Mutations in a minibinder against a bacterial M48 family metallopeptidase

Target, M48 family metallopeptidase: MRTPDDSTELAEDERRELMRERVASWAQRLNVQPRQVRVQCMTRKWGSCSAAGVVTLAADLADQDVGFQDFVIVHELLHLRVPNHGKLFKALLTAHVPAWQTHASQRTNAKRPTATNESATKR

Starting binder: MTYYVDFEGYRFEIIQEGFDLDIYVNGRQMGYSYIIILPFNEEDAREVARELIYEDEDFREQLRQ

Modelled complex:
């Protein structure tokens, strides 16, 4: 094992690239083409899809269960075709991620990054 | 639940249902998010708006179109 400083950055770069490859694989399977895929640190979200077709995933999604990773990826990619969370969205989600309701209700030990300069007493 | 946030001259309407967010700015649909933590409150909604304005280049560019 390498020192945390260097190993952490290299491993994170590799995990982000693997995440982008997983998104590309799902996008091909779903027959959608995101304008751009980003993997970055996010404090409140696992994923997002902009109206312009940019899909963003939390960098620490890669530390979660693979089934949950797939759920979040498919959830955001489907918004490239379905502009709401209605019946069609849920039907497509069920077809591709059959256990999605379990994942959606799954309690996560989400690492909400507290900014290092935030007051410890700030609620 | 719907949060109205005025930030940097933009009027955000952030509509939450469960873990899903629909994000409107100045009446235009701008995106969707799947959130990490419940309960989600007005302070969280303000932070989402701040992150979109200051930390999401594509979002800012989309607003200027």
């Amino acid at each position: 094992m390498r020192t945390p400083d260097d190993s952490t950055e290299l491993a994170e770069d590799e995990r982000r690239e693997l995440m982008r490859e997983r998104v590309a694989s799902w996008a091909q399977r779903l027959n959608v083409q995101p304008r751009q895929v980003r993997v970055q640190c996010m404090t409140r979200k696992w994923g997002s899809c902009s109206a312009a077709g940019v899909v963003t995933l939390a960098a620490d999604l890669a530390d979660q269960d693979v089934g949950f990773q797939d759920f979040v990826i498919v959830h955001e990619l489907l918004h490239l075709r379905v502009p709401n969370h209605g019946k069609l969205f849920k039907a497509l989600l069920t077809a591709h991620v059959p256990a999605w309701q379990t994942h959606a209700s799954q309690r996560t030990n989400a690492k909400r990054p507290t900014a290092t300069n935030e007051s410890a007493t700030k609620r | 639940m719907t949060y109205y946030v005025d930030f940097e001259g933009y009027r955000f309407e952030i509509i939450q249902e469960g873990f899903d967010l629909d994000i409107y700015v100045n009446g235009r649909q701008m995106g969707y998010s799947y959130i990490i933590i419940l309960p989600f409150n007005e302070e969280d909604a303000r932070e989402v708006a701040r992150e979109l304005i200051y930390e999401d280049e594509d979002f800012r560019e989309q607003l200027r179109q």

All structures and binding effects here are computed rather than measured, so experiments might show otherwise.

1. Mutating binder Gln62 to Leu is predicted to be neutral, and the starting design remains the reference, meaning the best design so far. In the binder's second helix, glutamine only grazes target Ser50, Ala51 and Ala52, and leucine only Ala51. A hydrophobic side chain probably finds little to bury here.

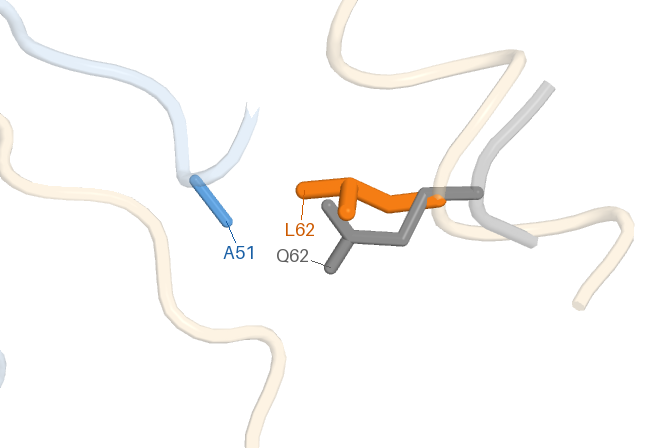
Binder Gln62 to Leu near target Ala51, with the old binder laid onto the new pose, the old side chain gray, the new one orange and the target blue. Here and below, any dashes link polar atoms that lie close in one sampled model; a bond that most other predictions lack is treated as absent in the text.

2. The candidate with Ser33 to Val and Ile37 to Val comes out level with the reference in the prediction and is not kept. On the binder's fourth strand, Val33 rests against target Lys45 as serine did. In the following loop, Ile37 had no stable contact and Val37 merely brushes target Lys111. A salt bridge appears between binder Glu51 and target Lys45, without net benefit.

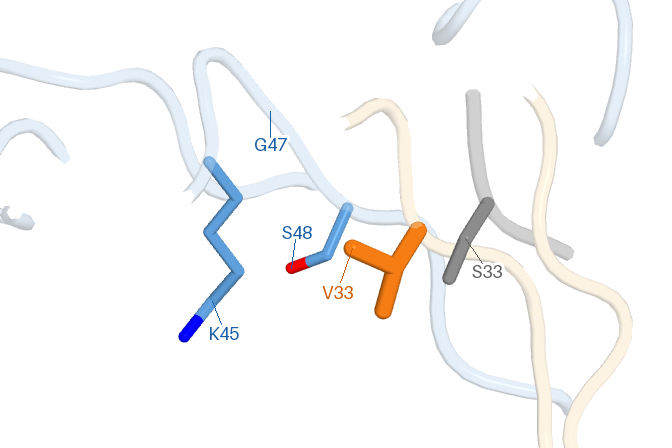
Binder Ser33 to Val, with target Lys45, Gly47 and Ser48.

3. Phe19 to Ile is expected to neither help nor hurt, so the reference stands. Isoleucine keeps this loop's contact with target Ala104 and adds target Phe71, suggesting that these nonpolar helix residues accept a branched aliphatic partner as readily as a ring.

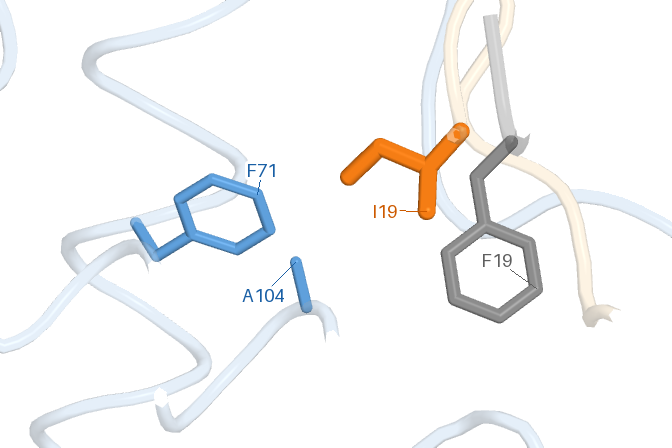
Binder Phe19 to Ile, with target Phe71 and Ala104.

4. Ile37 to Lys outperforms the reference in silico and is carried forward. Where isoleucine had no lasting contact, lysine lies along target Thr43, Arg44, Lys45 and Trp46, hydrogen-bonds to the backbone of target Met42 and forms a salt bridge with target Asp60. Its own backbone pairs with target Arg44. A long side chain with a charged tip plausibly anchors the end of the fourth strand. That strand's pairing is also offset by one residue from the start: binder Ser33 replaces Tyr32 opposite target Cys49, and binder Ile35 replaces Tyr34 opposite target Trp46 and Gly47.

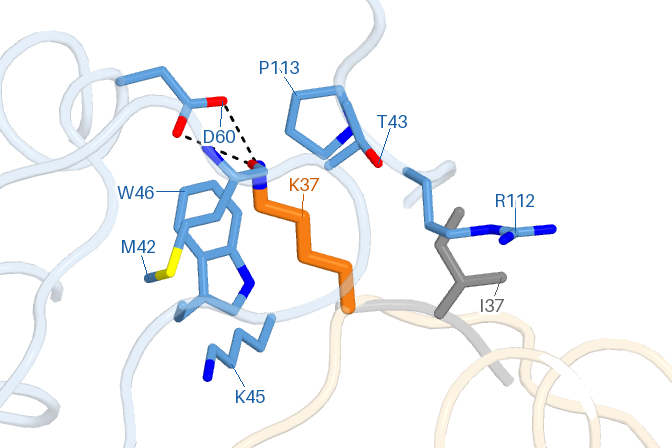
Binder Ile37 to Lys, with target residues including Met42, Thr43, Lys45, Trp46 and Asp60.

5. Ile35 to Val with Asp56 to Asn is predicted to be deleterious, and both are dropped. Val35 retains the backbone hydrogen bonds to target Trp46 and Gly47 and the packing against target Trp46 and His75, but no longer reaches target Val72 or Glu76. Binder residue 56 makes no persistent contact in either form. The shorter side chain at 35 is thus the likelier cause, though it is not tested alone.

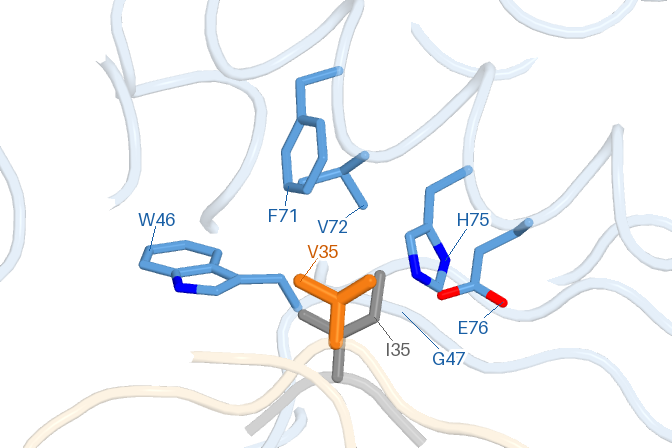
Binder Ile35 to Val, with target Trp46, Gly47, Phe71, Val72, His75 and Glu76.

6. With Lys37 to Pro, the candidate comes out behind in the prediction, and lysine stays. The binder shifts, and proline only skims target Arg44, Trp46 and Thr108. It has neither a backbone NH to donate nor a charged side chain, which probably explains the lost pairing with target Arg44 and the lost salt bridge to target Asp60.

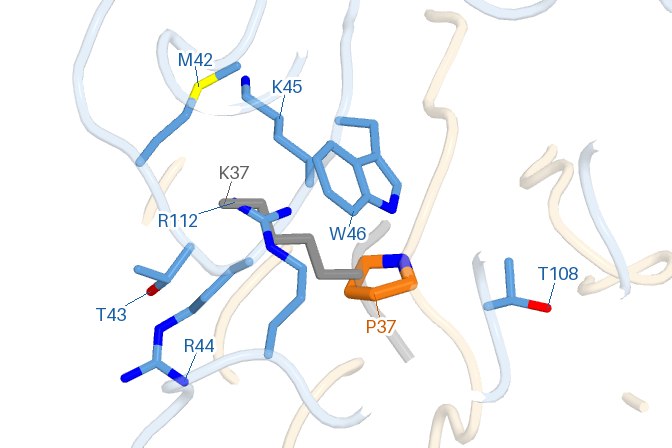
Binder Lys37 to Pro, with target Met42 through Trp46, Thr108 and Arg112.

7. Pro39 to Trp and Asp44 to Trp together leave predicted binding about the same and are not adopted. Both original residues touch the target only faintly. Trp39 now leans on target Pro113, and Trp44, in the binder's first helix, on target Arg44. Extra aromatic bulk at these sites appears to add contact without adding advantage.

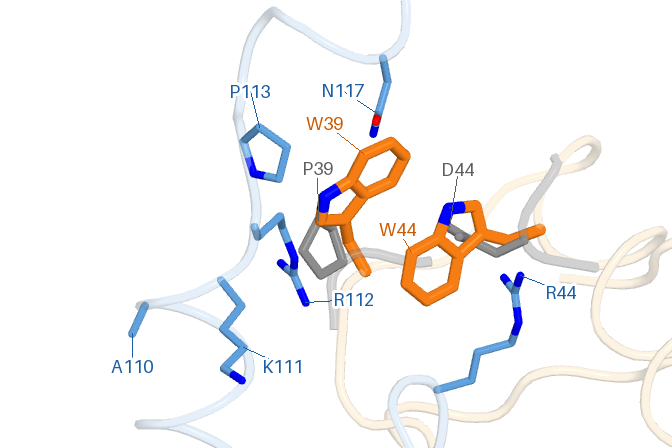
Binder Pro39 to Trp and Asp44 to Trp, with target residues including Arg44, Arg112 and Pro113.

8. The combination of Tyr32 to Trp and Tyr34 to Glu underperforms in silico and is discarded. Trp32 stays against target Ser50 but trades target Ser48 for Ala51. Glu34 keeps tyrosine's contact with target Lys45, adds a salt bridge to it and touches target Ser48. Between them, however, binder Ser33 loses its packing with target Cys49 and its hydrogen bond to target Glu76. This disturbance may outweigh the new charge pair, although neither mutation can be singled out.

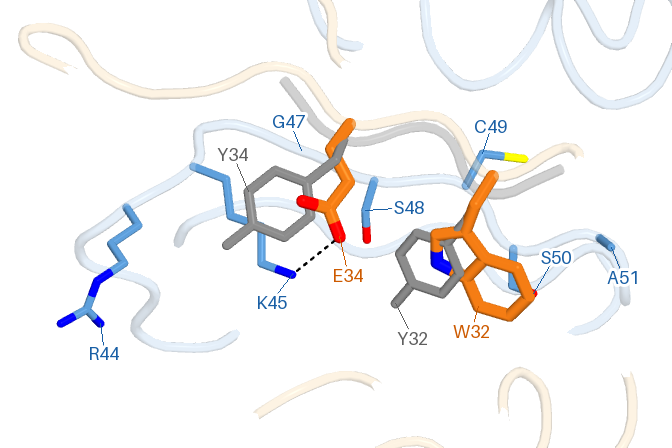
Binder Tyr32 to Trp and Tyr34 to Glu, with target residues including Lys45, Ser48, Ser50 and Ala51.

9. Phe19 to Tyr plus Ser33 to Arg is predicted to diminish binding, leaving the reference unchanged. Tyr19 holds on to target Phe71 but not Ala104. Arg33 keeps the backbone pairing with target Cys49 and the contact with target His79, and hydrogen-bonds to target His85. It gives up serine's packing against target Cys49 and hydrogen bond to target Glu76. Arginine may be too long for this site, but the two mutations' effects are not separated.

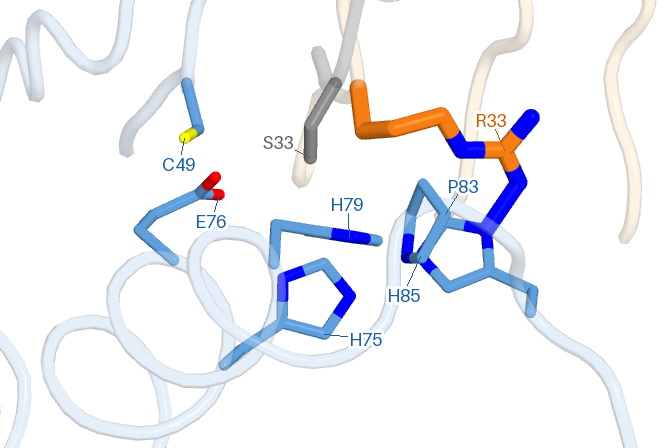
Binder Ser33 to Arg, with target Cys49, His75, Glu76, His79, Pro83 and His85.

10. For Phe19 to Gly with Ile36 to Val, the prediction is neutral, and neither is retained. Glycine forfeits the ring's packing against target Phe71 and Ala104 but makes a backbone hydrogen bond with the latter, which may compensate. Binder residue 36 stays at the fringe of target Arg44, Lys45 and Trp46.

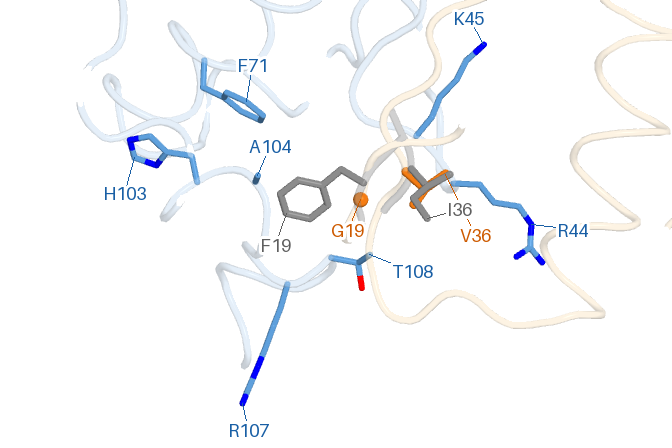
Binder Phe19 to Gly and Ile36 to Val, with target residues including Arg44, Lys45, Phe71 and Ala104.

11. Pairing Ile35 to Val with Lys37 to Gln is expected to hurt, and the reference holds. Val35 again loses packing with target Val72 and Glu76, although its backbone hydrogen-bonds to the latter. Gln37 preserves the pairing with target Arg44 and bonds to the backbone of target Lys45, but lacks lysine's links to target Met42 and Asp60. Either the lost bulk or the lost charge could be responsible.

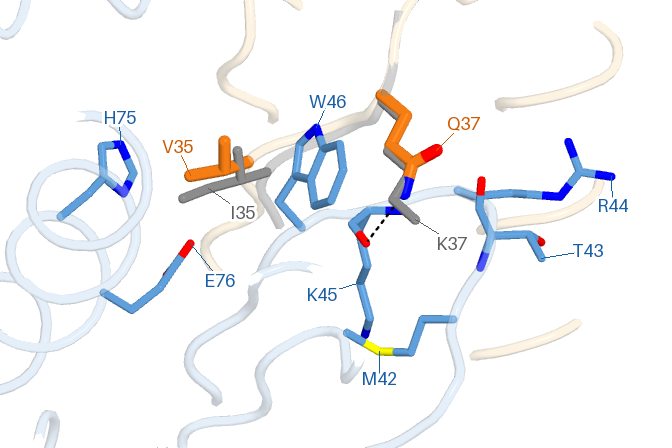
Binder Ile35 to Val and Lys37 to Gln, with target Met42 through Trp46, His75 and Glu76.

12. Asp20 to His performs on a par with the reference in silico and is set aside. From the binder's third strand, histidine lies against target His85 as aspartate did, but the hydrogen bond to target His75 disappears. That bond therefore seems dispensable in this setting.

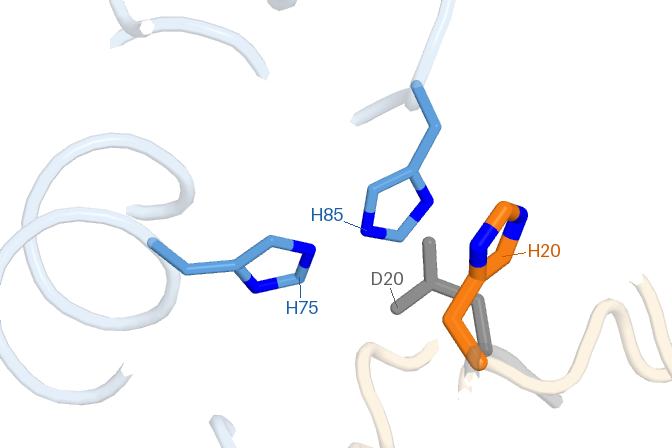
Binder Asp20 to His, with target His75 and His85.

13. The candidate carrying Lys37 to Gln and Pro39 to Gly falls behind in the prediction and is not kept. Gln37 still pairs with target Arg44 and lies along target Arg44 to Trp46, yet the bonds to target Met42 and Asp60 are again missing. Gly39 loses proline's faint touch on target Arg112 and may loosen the loop. Both Gln37 candidates fare worse, which hints at the value of a salt bridge here, though each includes a second mutation.

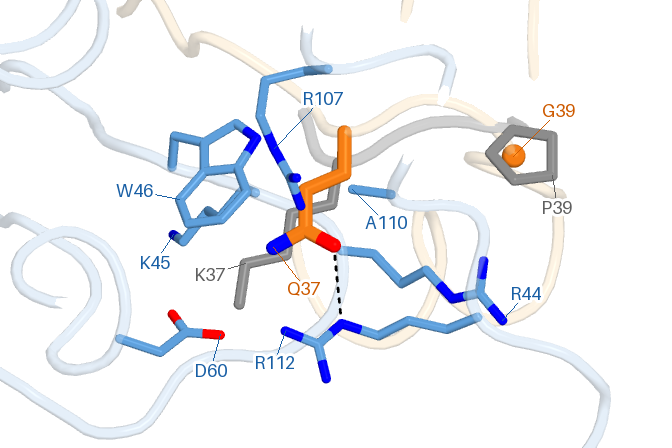
Binder Lys37 to Gln and Pro39 to Gly, with target residues including Arg44, Trp46, Asp60 and Arg112.

14. Phe19 to Tyr with Ile35 to Met is predicted to be beneficial, and this candidate becomes the reference. Met35 maintains the strand's backbone bonds and the packing with target Val72, His75 and Glu76, while its side chain exchanges target Trp46 for Phe71. Tyr19 keeps target Ala104 and reaches target Arg107. Long, flexible methionine may fit the target helix better than isoleucine. Tyr19 also appeared in candidate 9, which fell behind, so Met35 is a plausible contributor, but it is not isolated.

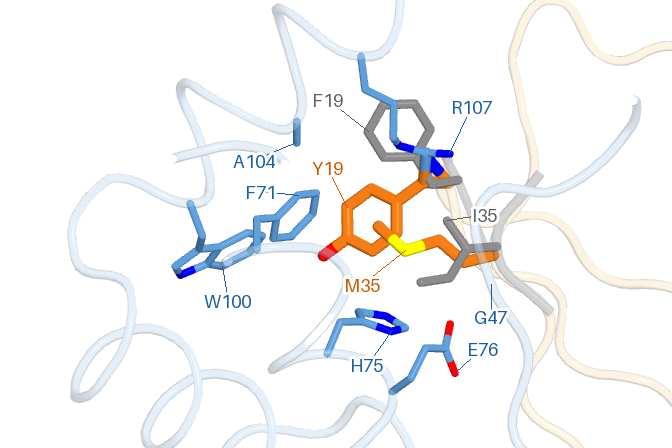
Binder Phe19 to Tyr and Ile35 to Met, with target residues including Phe71, His75, Glu76, Ala104 and Arg107.

15. Together, Gly31 to Lys and Ile36 to Ala come out ahead in the prediction, and both join the reference. Before and after, binder residue 31 only grazes target Ser50 and Ala51, and binder residue 36 only grazes target Arg44 to Trp46. Elsewhere, binder Leu38 gains contact with target Arg107, while binder Ser33 loses a hydrogen bond to target His79. These contacts do not explain the improvement.

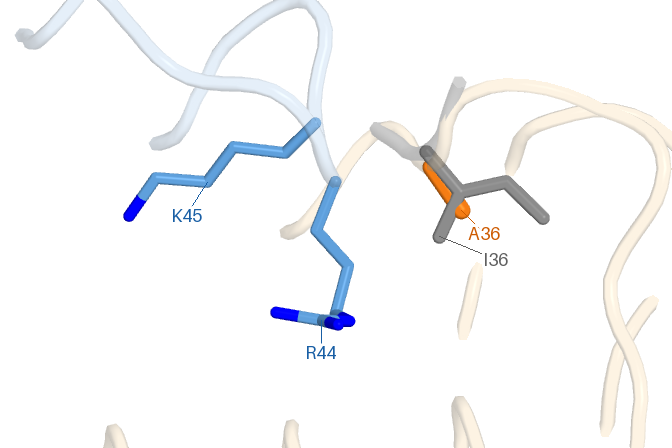
Binder Ile36 to Ala near target Arg44 and Lys45, with the old binder laid onto the new pose.

16. Lys37 to Asp with Glu51 to His is predicted to be neutral, so neither is carried forward. Asp37 loses the links to target Met42 and Asp60 but keeps the backbone pairing, forms salt bridges with target Arg44 and Arg112 and hydrogen-bonds to target Trp46. His51 loses glutamate's salt bridge to target Lys45. The target offers partners of both signs around binder position 37, which may be why charge reversal is tolerated.

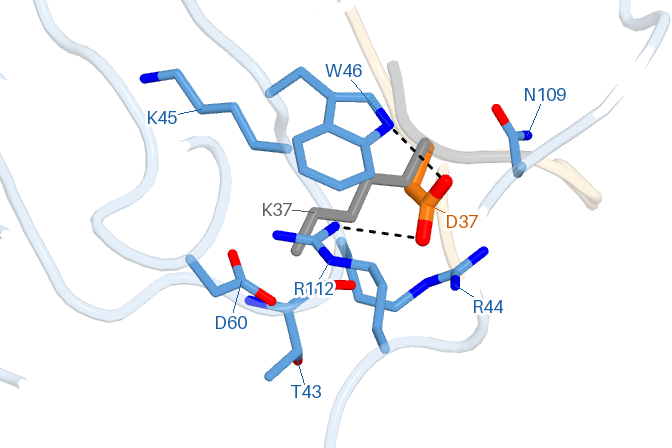
Binder Lys37 to Asp, with target residues including Arg44, Trp46, Asp60 and Arg112.

17. Asp22 to Glu makes no appreciable difference in silico, and the reference is unchanged. This third-strand position forms no consistent target contact with either acid, so the extra methylene presumably has nothing to engage.

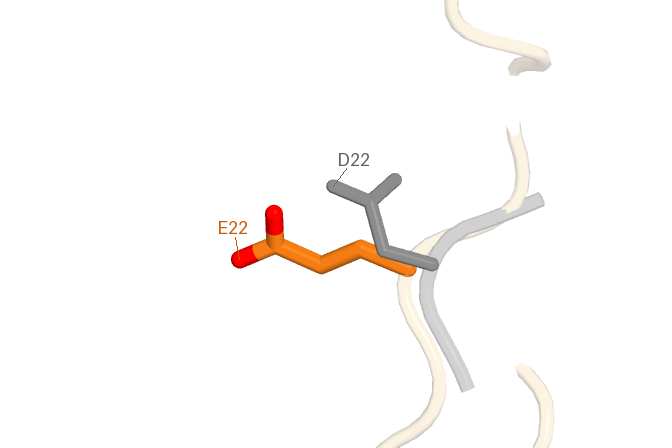
Binder Asp22 to Glu, with no target residue close enough to be drawn.

18. Phe40 to Leu plus Gln62 to Glu is predicted to boost binding, and both are adopted. Binder residue 40 has no stable target contact in either form, while Glu62 settles against target Ala51, which glutamine only brushed. Other contacts rearrange: target Lys45 takes binder Asp56 instead of Glu51 as its salt-bridge partner and gains a hydrogen bond with binder Tyr32. Binder Leu38 moves from target Arg107 to Ala110, and binder Tyr19 loses contact with target Phe71. The benefit may be partly indirect and cannot be assigned to either mutation.

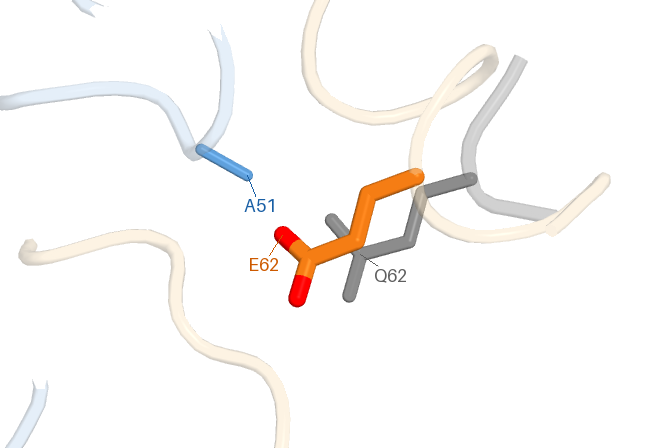
Binder Gln62 to Glu, with target Ala51.

Candidate 18 is the best design overall, far ahead of the start in the prediction and with a confidently modelled interface. It carries Phe19 to Tyr, Gly31 to Lys, Ile35 to Met, Ile36 to Ala, Ile37 to Lys, Phe40 to Leu and Gln62 to Glu.

Final binder: MTYYVDFEGYRFEIIQEGYDLDIYVNGRQMKYSYMAKLPLNEEDAREVARELIYEDEDFREELRQ

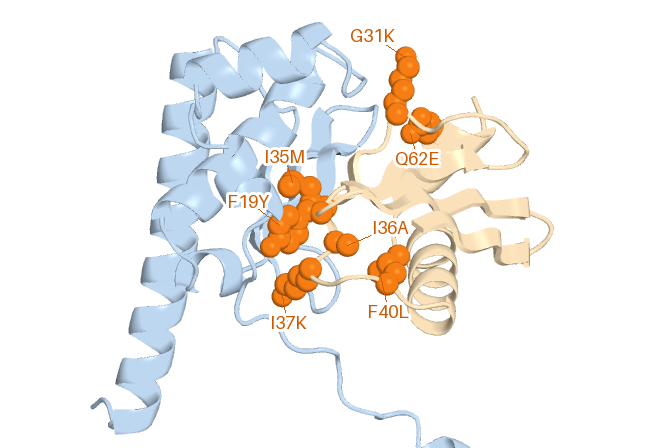
The final complex, with the target pale blue, the binder pale orange and side chains that differ from the start as orange spheres.

For this target, the predictions favor a binder strand and adjoining loop that pair with the target backbone through binder positions 33, 35 and 37. At 33, they favor a small polar residue, with serine bonding to target Glu76 and His79. At 35, they favor a long hydrophobic side chain such as methionine, reaching target Phe71, Val72, His75 and Glu76. At 37, they favor a free backbone NH and a side chain that finds a salt bridge. Lysine, directed at target Asp60, is the only mutation predicted to help on its own, while aspartate facing the target's arginines appears tolerated.

Around this core, binder Tyr32 and Tyr34 cover target Lys45, Ser48 and Ser50, and binder Asp44, Glu51 and Asp56 complement the positive charges of target Arg44, Lys45 and Arg112. Binder position 19, near target Ala104, accepts varied side chains. The predictions argue against proline at binder position 37 and, less directly because they come from paired mutations, against glutamine at 37, valine at 35, arginine at 33 and tryptophan at 32 with glutamate at 34.